Designing a nanobody against elongation factor P

A protein surface that sets hydrophobic side chains beside a cluster of acids asks two things of a binder. It must cover the oily parts, and it must offer the charged and polar groups something in place of the water it displaces. The site considered here, on elongation factor P from Petrotoga mobilis, posed that problem to a nanobody. All the complexes described were computer models, and every binding outcome was predicted from them rather than measured.

Target sequence: MIDVGDLRKGDMIVYQNEMYRVIEANKHFMGRGSGLIRTRLKSVITGLIKEVSFSSGEKVEEADISFRKAQYLYNDGDHYYFMLLDTYEQYSLPAQELEDEKFYLTENLEVDLIFFNGNPVSIQLPTVVVLTVIDTEPNFKGNTVSGGGKPATLETGLKTTVPFFVERGQKIKVDTRTGDYLERA

Starting nanobody: EVQLVESGGGVVQPGRSLRLSCAASGFIGFLDLFHWVRQAPGKGLEWIGNIGFFGSTDYNPSLKSLVTISRDDSTNTLYLQMNSLRAEDTAIYYCARARLRRGREVTIGDFSSWGKGTLVTVSS

Folding the sequences together gives this model.
Amino acid sequence: MIDVGDLRKGDMIVYQNEMYRVIEANKHFMGRGSGLIRTRLKSVITGLIKEVSFSSGEKVEEADISFRKAQYLYNDGDHYYFMLLDTYEQYSLPAQELEDEKFYLTENLEVDLIFFNGNPVSIQLPTVVVLTVIDTEPNFKGNTVSGGGKPATLETGLKTTVPFFVERGQKIKVDTRTGDYLERA
Amino acid sequence: EVQLVESGGGVVQPGRSLRLSCAASGFIGFLDLFHWVRQAPGKGLEWIGNIGFFGSTDYNPSLKSLVTISRDDSTNTLYLQMNSLRAEDTAIYYCARARLRRGREVTIGDFSSWGKGTLVTVSS
């Protein structure tokens, strides 16, 4: 626990059951002895930014969180294996920890491996990845009517909606936060 | 997959306290949050609070002074302690799972692995 008055940019804290990086912390003195600390907190996991004002004298929990650059190697169905880019040490995470992330992992993809108290606990994907379409309906002449799209299955098993002009075998850019099609690669 | 089972409901007199349990089985991961939610007769779902990997809790501000959420990791059991119960606390109480996800705030609509609920009736 540390005083909120000691928070600085780059500090890692636990707030409302989430890990946050402090990206701004500014002290404000109000008349008649009031004080507050206005912060902008970026969630380590969700990436969303939350603006929080703490009262002087409040305490928050510091978090021992670090990020290491790694590349995805392979999985054996039960675990996903990663290698640190600086030391070449290998770590694994259970498939259940990567419930959503596994749908974006291709061989050699660079990720951040998240450590909590020296142990790997999760990964952080790049915002955009390139995936190959392995199944979708063929283009038909006349498929220019009305918006929307067609379902597609990507090489990782991810299912998403693509424009009608996208064909099997094409590479597409995908938003790892939503699974949405962004553009052709 | 996580499975959740609530227990501890029943009839209780106004002003009394009650502790509900939620037994969790299956894989419990670093990103999992467990929530207590209630539904009073004829009303929508009301979020009570949650507990996560770090054991920290967050509460509905209107209920914060009346409830405490805790967990026992040795039994994988979550608890909801409710104090000074009133007739308006009559409801079905559920526990549910939500996983932290990149790029979006989780809402009640995103909750999964709901238990069957346990009925609490506060009456004289």
């Amino acid at each position: 626990m540390i005083d909120v008055g000691d928070l600085r940019k780059g500090d890692m804290i636990v707030y409302q059951n989430e890990m946050y990086r402090v990206i701004e912390a500014n002290k404000h003195f109000m008349g008649r002895g009031s004080g507050l600390i206005r912060t902008r907190l970026k969630s380590v996991i969700t990436g969303l930014i939350k603006e929080v004002s703490f009262s002087s004298g409040e305490k928050v929990e510091e978090a021992d969180i670090s990020f290491r650059k790694a590349q995805y190697l392979y999985n054996d169905g039960d675990h996903y294996y990663f290698m640190l880019l600086d030391t070449y040490e290998q770590y694994s995470l259970p498939a259940q920890e990567l419930e959503d992330e596994k749908f974006y992992l291709t061989e050699n993809l660079e990720v951040d491996l998240i450590f909590f108290n020296g142990n790997p606990v999760s990964i952080q994907l790049p915002t955009v990845v390139v995936l190959t379409v392995i199944d979708t309906e063929p283009n038909f002449k006349g498929n220019t009517v009305s918006g929307g799209g067609k379902p597609a299955t990507l090489e990782t098993g991810l299912k998403t909606t693509v424009p009608f002009f996208v064909e099997r075998g094409q590479k597409i850019k995908v938003d790892t936060r939503t699974g949405d099609y962004l553009e052709r690669a | 997959e996580v499975q959740l089972v609530e227990s501890g409901g029943g009839v209780v007199q106004p002003g009394r306290s009650l502790r509900l349990s939620c037994a969790a089985s299956g894989f419990i991961g670093f990103l999992d949050l467990f929530h207590w939610v209630r539904q009073a007769p004829g009303k929508g779902l009301e979020w009570i609070g949650n507990i996560g990997f770090f054991g920290s809790t967050d509460y509905n501000p209107s209920l914060k002074s009346l409830v405490t959420i805790s967990r026992d990791d040795s039994t994988n059991t979550l608890y909801l302690q409710m104090n000074s119960l009133r007739a308006e606390d009559t409801a079905i109480y559920y526990c549910a799972r939500a996983r932290l996800r990149r790029g979006r705030e989780v809402t009640i609509g995103d909750f999964s692995s709901w238990g069957k609920g346990t009925l609490v009736t506060v009456s004289s």

Residues are numbered sequentially along each chain, not by an antibody convention. At the start, the nanobody's F30, F53 and F54 covered a hydrophobic patch around target M19 and F116, while its R97, R99 and R101 met the target's acidic stretch of E99, D100 and E101. Its second binding loop, CDR2, hydrogen-bonded to target N17. Each round edited the best design so far, the working design, and was judged against it.

Round 1 tried D32S in CDR1, and predicted affinity decreased slightly. Neither aspartate nor serine made a lasting contact with the target. Binder F53 lost target F116 while binder F54 gained target N17, so any effect was probably indirect. The starting sequence remained the working design.

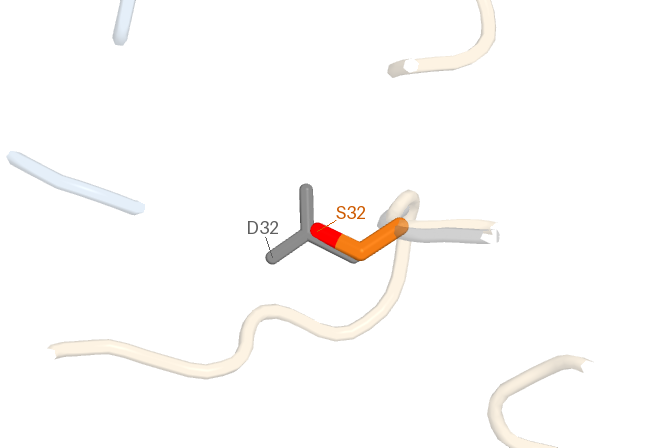
D32S, with the old side chain gray and the new one orange; target residues are blue in the close-ups, though none is near enough to appear here. Throughout, dashed lines are the polar contacts of just the one model drawn; the text counts only contacts that most of the models share.

Round 2 combined L31N/A98G/L100R, which was expected to hurt binding. In CDR3, arginine 100 replaced leucine's packing against target E18 with a salt bridge and bonded to the backbone of target N17. Asparagine 31 still touched target I45, and position 98 had no steady contact either way. CDR2, however, lost contacts with target V14, N17 and F116. The set was dropped, with no single substitution identifiable as the cause.

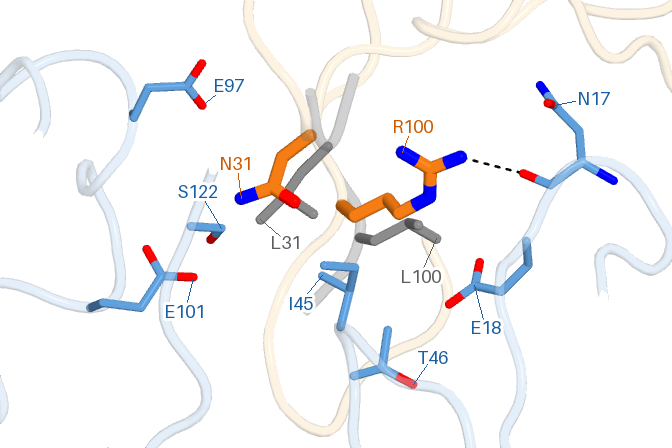
L100R and L31N, with target residues including N17, E18 and I45.

In round 3, D58E in CDR2 was predicted to improve binding slightly. Both acids rested against target Q16. Glutamate carries the same charge on a longer arm, but the contacts showed no clear reason for the gain. D58E entered the working design.

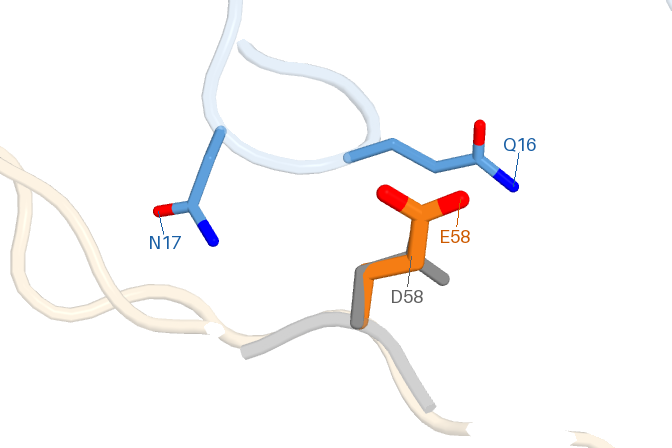
D58E beside target Q16 and N17.

Round 4 made the CDR3 substitution R99K, and predicted affinity fell sharply. The arginine had formed salt bridges with target D100 and E101, lain against E99 and hydrogen-bonded to the backbone of E97. With lysine, the complex could not be modeled reliably. Both residues are positive, so the site probably depended on arginine's broad, flat guanidinium group, which can donate hydrogen bonds in several directions. Arginine stayed.

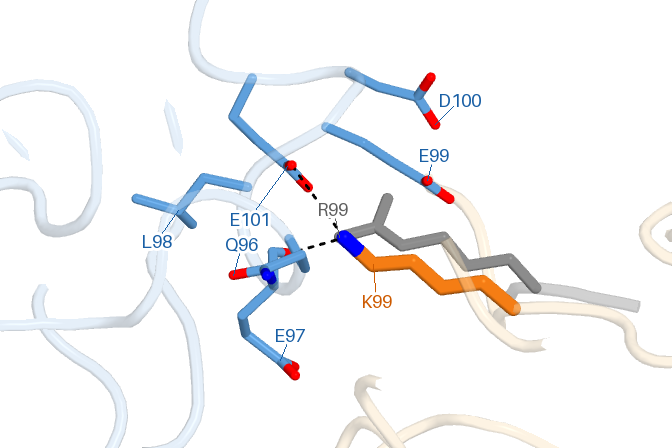
R99K beside the target stretch from Q96 to E101.

Round 5 tested L31Y in CDR1 and was predicted to impair binding. Tyrosine kept leucine's contact with target I45 and also reached target S122 and the backbone of I123. Meanwhile, binder F30 exchanged target F116 for other hydrophobic neighbors, and binder L33 and N50 let go of target N17. The larger ring may have gained its contacts at the expense of the surrounding fit, and it was not kept.

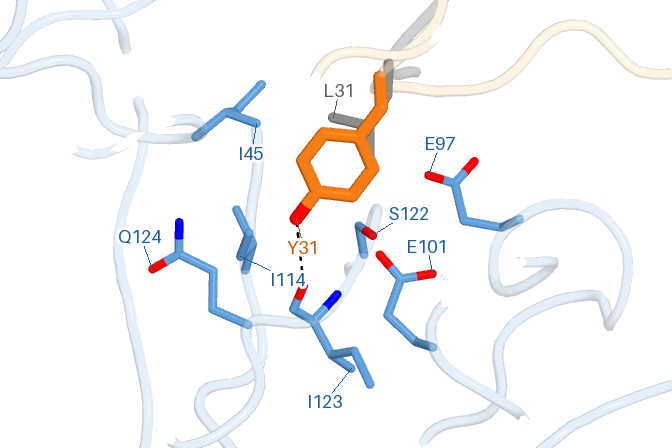
L31Y among target residues including I45, S122 and I123.

Round 6 took L100R alone, leaving predicted affinity essentially unchanged. Like leucine, arginine lay against target E18 and I45, and it added a salt bridge to E18 and a hydrogen bond to the N17 backbone. Binder N50 lost its bond to target N17, and binder F30 lost target F116. Those losses, or the cost of stripping water from a charge, may have offset the gains. The working design kept leucine.

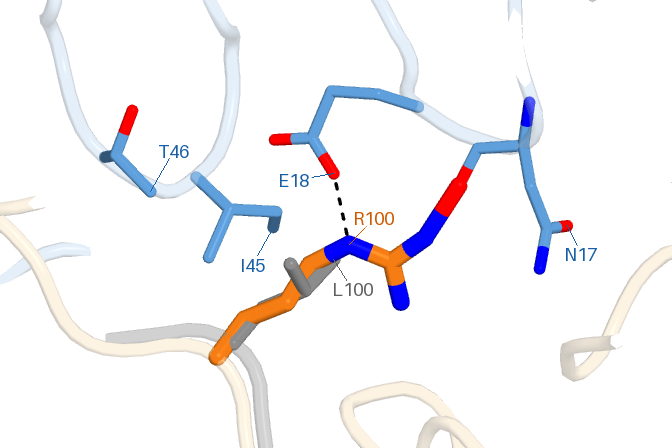
L100R with target N17, E18, I45 and T46.

Round 7 brought E58D/L100R/R102F, a combination expected to help slightly. In CDR3, arginine 102 had hydrogen-bonded to target L125 and T176 but sat near the like charge of target R177. Phenylalanine instead settled against target I45, I114 and Q124, a plausible home for a nonpolar ring, and the backbone bond of binder G103 moved from target T46 to I45. Arginine 100 again paired with target E18, and position 58 still touched target Q16. All three were carried forward, making the working design the starting sequence plus L100R/R102F.

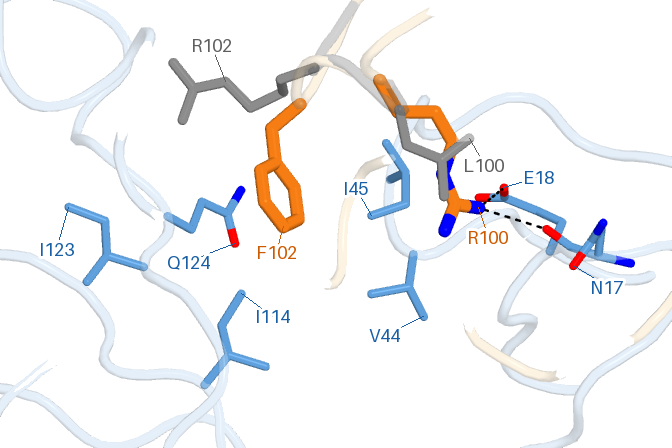
R102F and L100R, with target residues including E18, I45, I114 and Q124.

With A98S/R100L/F102R in round 8, predicted binding stayed about level. Leucine 100 gave up the salt bridge to lie against target E18, I45 and T46, and arginine 102 returned to target L125 and R177. Serine 98 had no steady partner, but binder F30 and L31 recovered target F116 and I45, respectively, which may have compensated for losing the ring. The working design did not change.

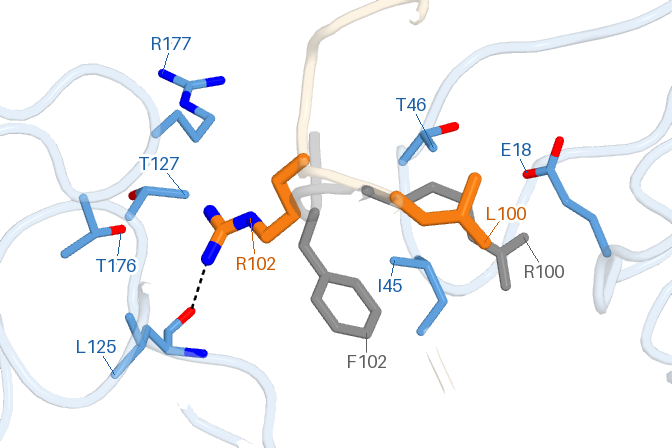
F102R and R100L, with target residues including E18, I45, L125 and R177.

Round 9 introduced R100N/F102N/E105D, and predicted affinity decreased greatly. Asparagine 100 held the backbone of target N17 but lost the E18 salt bridge. Asparagine 102 left the ring's site for target T46 and L48, and the shorter acid at 105 no longer reached L48. The whole nanobody shifted, with CDR2 losing contacts too. Shortening three CDR3 side chains together may have removed too much support, and the set was discarded.

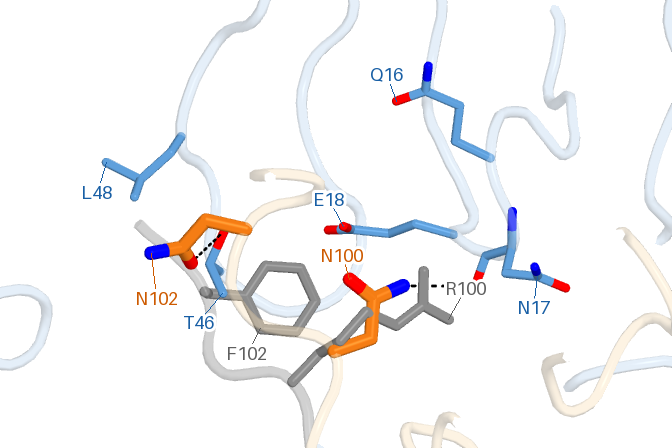
F102N and R100N near target N17, E18, T46 and L48, with the old binder laid onto the new pose.

Round 10, F53Q/T57Q/E105W, was expected to hurt binding. Glutamine 53 gave up the aromatic contact with target F116 and only grazed N17, while position 57 stayed at the margin. Tryptophan 105 kept target L48 and added E18, but binder F102 lost target I114 and binder G103 lost its backbone bond. Either the missing CDR2 ring or the added CDR3 bulk could have been responsible. None of the three was kept.

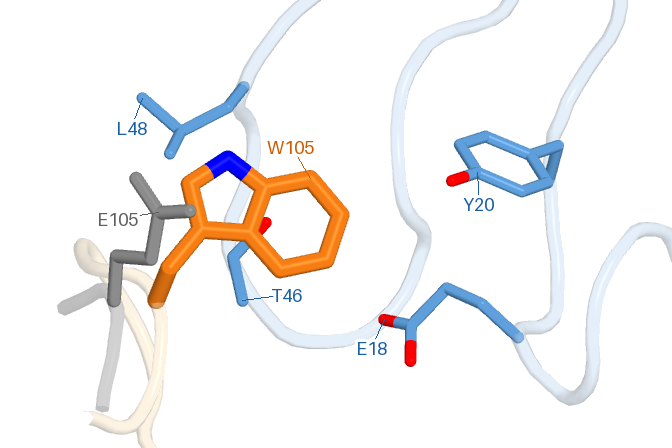
E105W with target E18, Y20, T46 and L48.

Round 11 tried F102D alone, which was predicted to impair binding severely. No dependable bound arrangement emerged, so there were no new contacts to interpret. A short, charged carboxylate was probably a poor replacement for a ring lying against target I45 and I114, and phenylalanine remained.

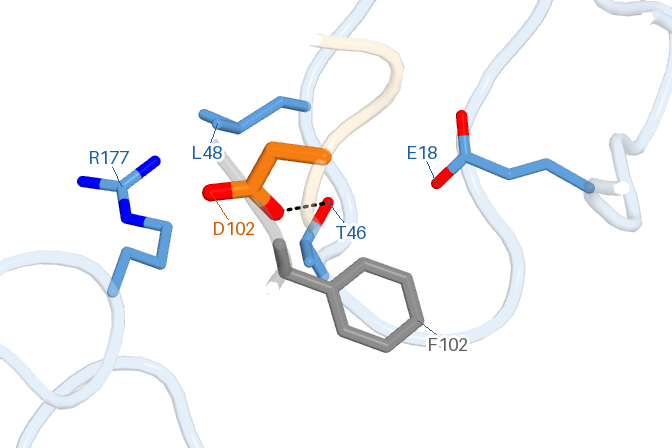
F102D near target E18, T46, L48 and R177, with the old binder superimposed on the new pose.

In round 12, G103H lowered predicted affinity. Histidine preserved the backbone bond to target I45, added a hydrogen bond to target Q124 and leaned on R177, while binder S56 lost its packing against target N17. The contacts did not explain the decline, though glycine may allow a loop shape that larger residues strain. Glycine was retained.

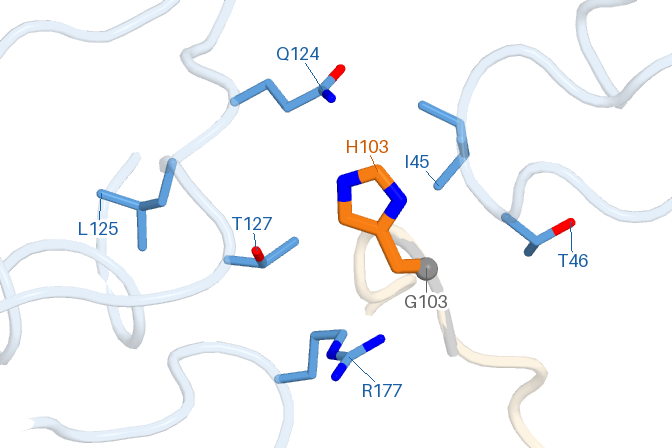
G103H with target residues including I45, Q124 and R177.

Round 13 combined S56I/D58S/F102Q and made little difference to predicted binding. Glutamine 102 lost the ring's contacts with target I45 and I114 but stayed against Q124 and bonded to the L125 backbone. In CDR2, isoleucine 56 traded hydrogen bonds with target N17 for added packing on V14, while serine 58 moved from target Q16 to bond with N17. Gains in one loop may have balanced losses in the other. The working design stood.

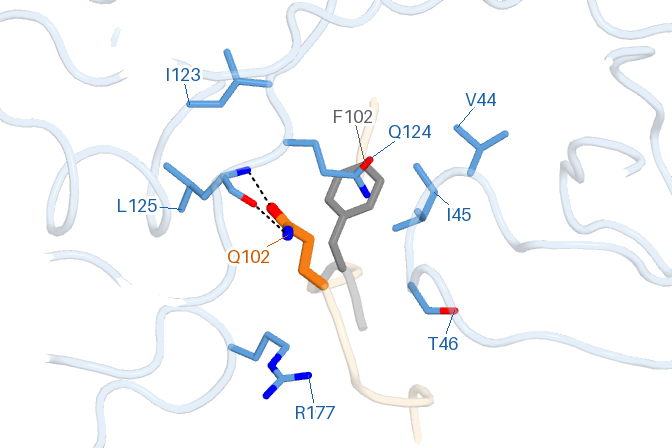
F102Q with target residues including I45, Q124 and L125.

For I28F/F102R/I108E in round 14, predicted affinity dropped steeply. Arginine 102 left the hydrophobic site for target L125, T176 and R177, and binder G103 lost its bond to target I45. Phenylalanine 28 only brushed target E97, while its neighbor F27 lost target P94. Position 108 had no steady target contact before or after, so any harm from its new charge was presumably indirect. The set was rejected.

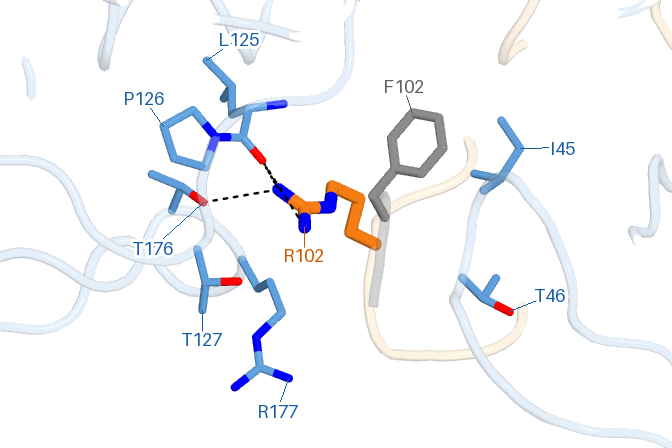
F102R with target residues including L125, T176 and R177.

Round 15 tried L31N/F102R/S112T, also expected to hurt binding greatly. Arginine 102 hydrogen-bonded to target L125, T127 and T176, again beside R177. Asparagine 31 met target I45, which leucine had only skimmed, and position 112 stayed off the interface. Elsewhere, binder R97 lost its salt bridge to target E99. The blame could not be divided among the three, and none was adopted.

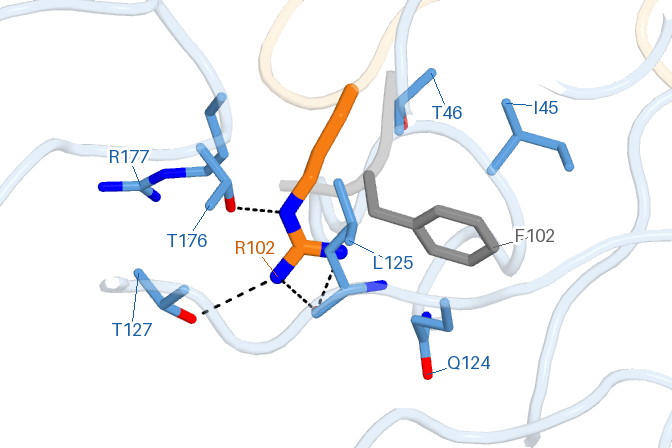
F102R with target residues including L125, T127, T176 and R177.

Round 16 isolated F102R, and predicted affinity decreased. The ring's contacts with target I45, I114 and Q124 gave way to a bond with the L125 backbone and contact with R177, and binder G103 again lost target I45. This supported phenylalanine's own contribution, probably through hydrophobic packing, so it stayed. The loss was smaller than in rounds 14 and 15, suggesting that the accompanying substitutions had added harm there.

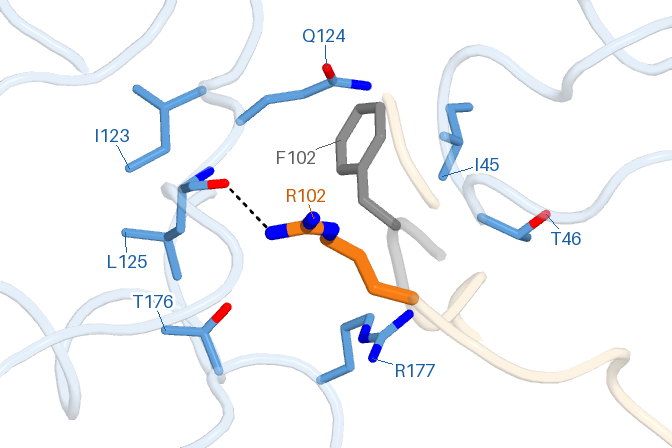
F102R with target residues including I45, Q124, L125 and R177.

Round 17 placed I51Y in CDR2, with no appreciable change in predicted affinity. Both side chains lay only at the fringe of target N17, and the small contact changes elsewhere apparently amounted to little. Isoleucine was kept.

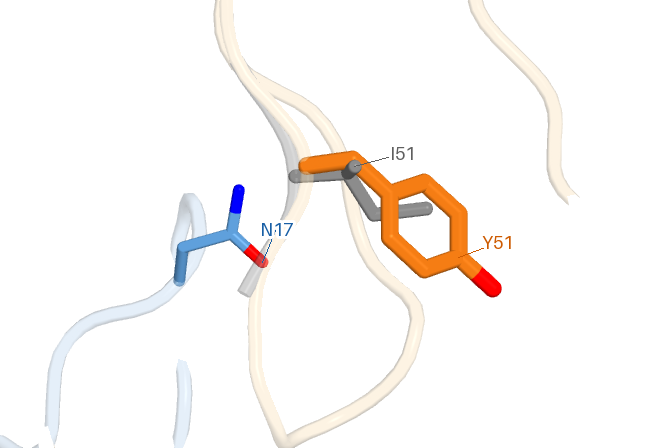
I51Y near target N17.

Round 18 joined I28F/F34Y/G52N, and predicted affinity increased. Glycine 52 had bonded to target N17 through its own backbone, whereas asparagine used its side chain to bond to the N17 backbone, which binder S56 and R100 released. Positions 28 and 34 in CDR1 had no steady target contact before or after, although binder F27 gained a backbone bond to target Q96. The benefit could have come from the asparagine, from reshaping CDR1 or from both. All three were carried forward.

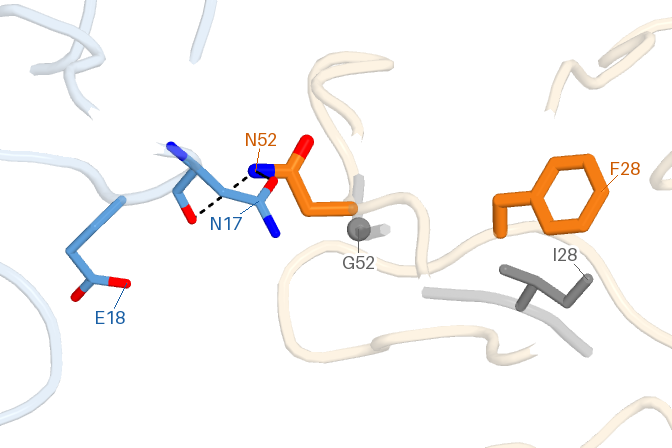
G52N and I28F, with target N17 and E18.

That design was the best overall, differing from the start by I28F/F34Y/G52N/L100R/R102F. It was predicted to bind far better than the starting nanobody, with moderate confidence in the modeled interface.

Final nanobody: EVQLVESGGGVVQPGRSLRLSCAASGFFGFLDLYHWVRQAPGKGLEWIGNINFFGSTDYNPSLKSLVTISRDDSTNTLYLQMNSLRAEDTAIYYCARARRRFGREVTIGDFSSWGKGTLVTVSS

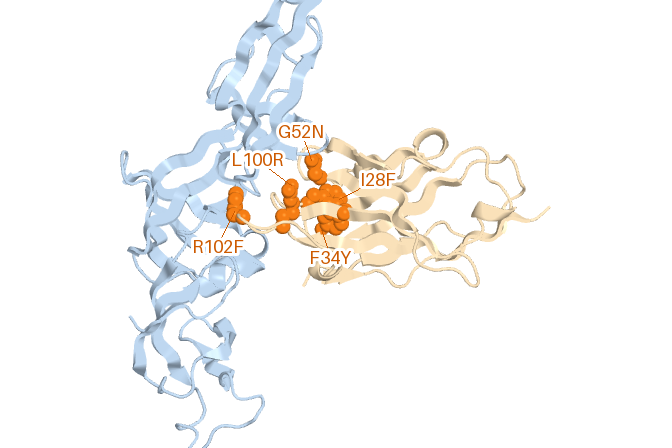
The whole final complex, with the target pale blue, the binder pale orange and side chains that differ from the start shown as orange spheres.

Against this target, the predictions favored aromatic rings on the hydrophobic surfaces and arginines at the acids. Binder F27 lay against target P94, Q96 and E97, binder F30, F53 and F54 covered the region around target M19 and F116, and binder F102 met target V44, I45, I114 and Q124. Binder R97 paired with target E99, and binder R99 with target D100 and E101. Binder R100 paired with target E18, although leucine did about as well there. Hydrogen bonding from CDR2 to target N17 also featured throughout, with asparagine 52 favored only as part of a combination.

The clearest things to avoid were lysine at binder position 99 and aspartate at 102, followed by tyrosine at 31 and histidine in place of glycine 103. Arginine at 102 was unfavorable alone, and it or glutamine broke even only alongside other substitutions. Extra contacts did not reliably raise predicted affinity, so a new side chain was best judged together with what it cost the rest of the interface.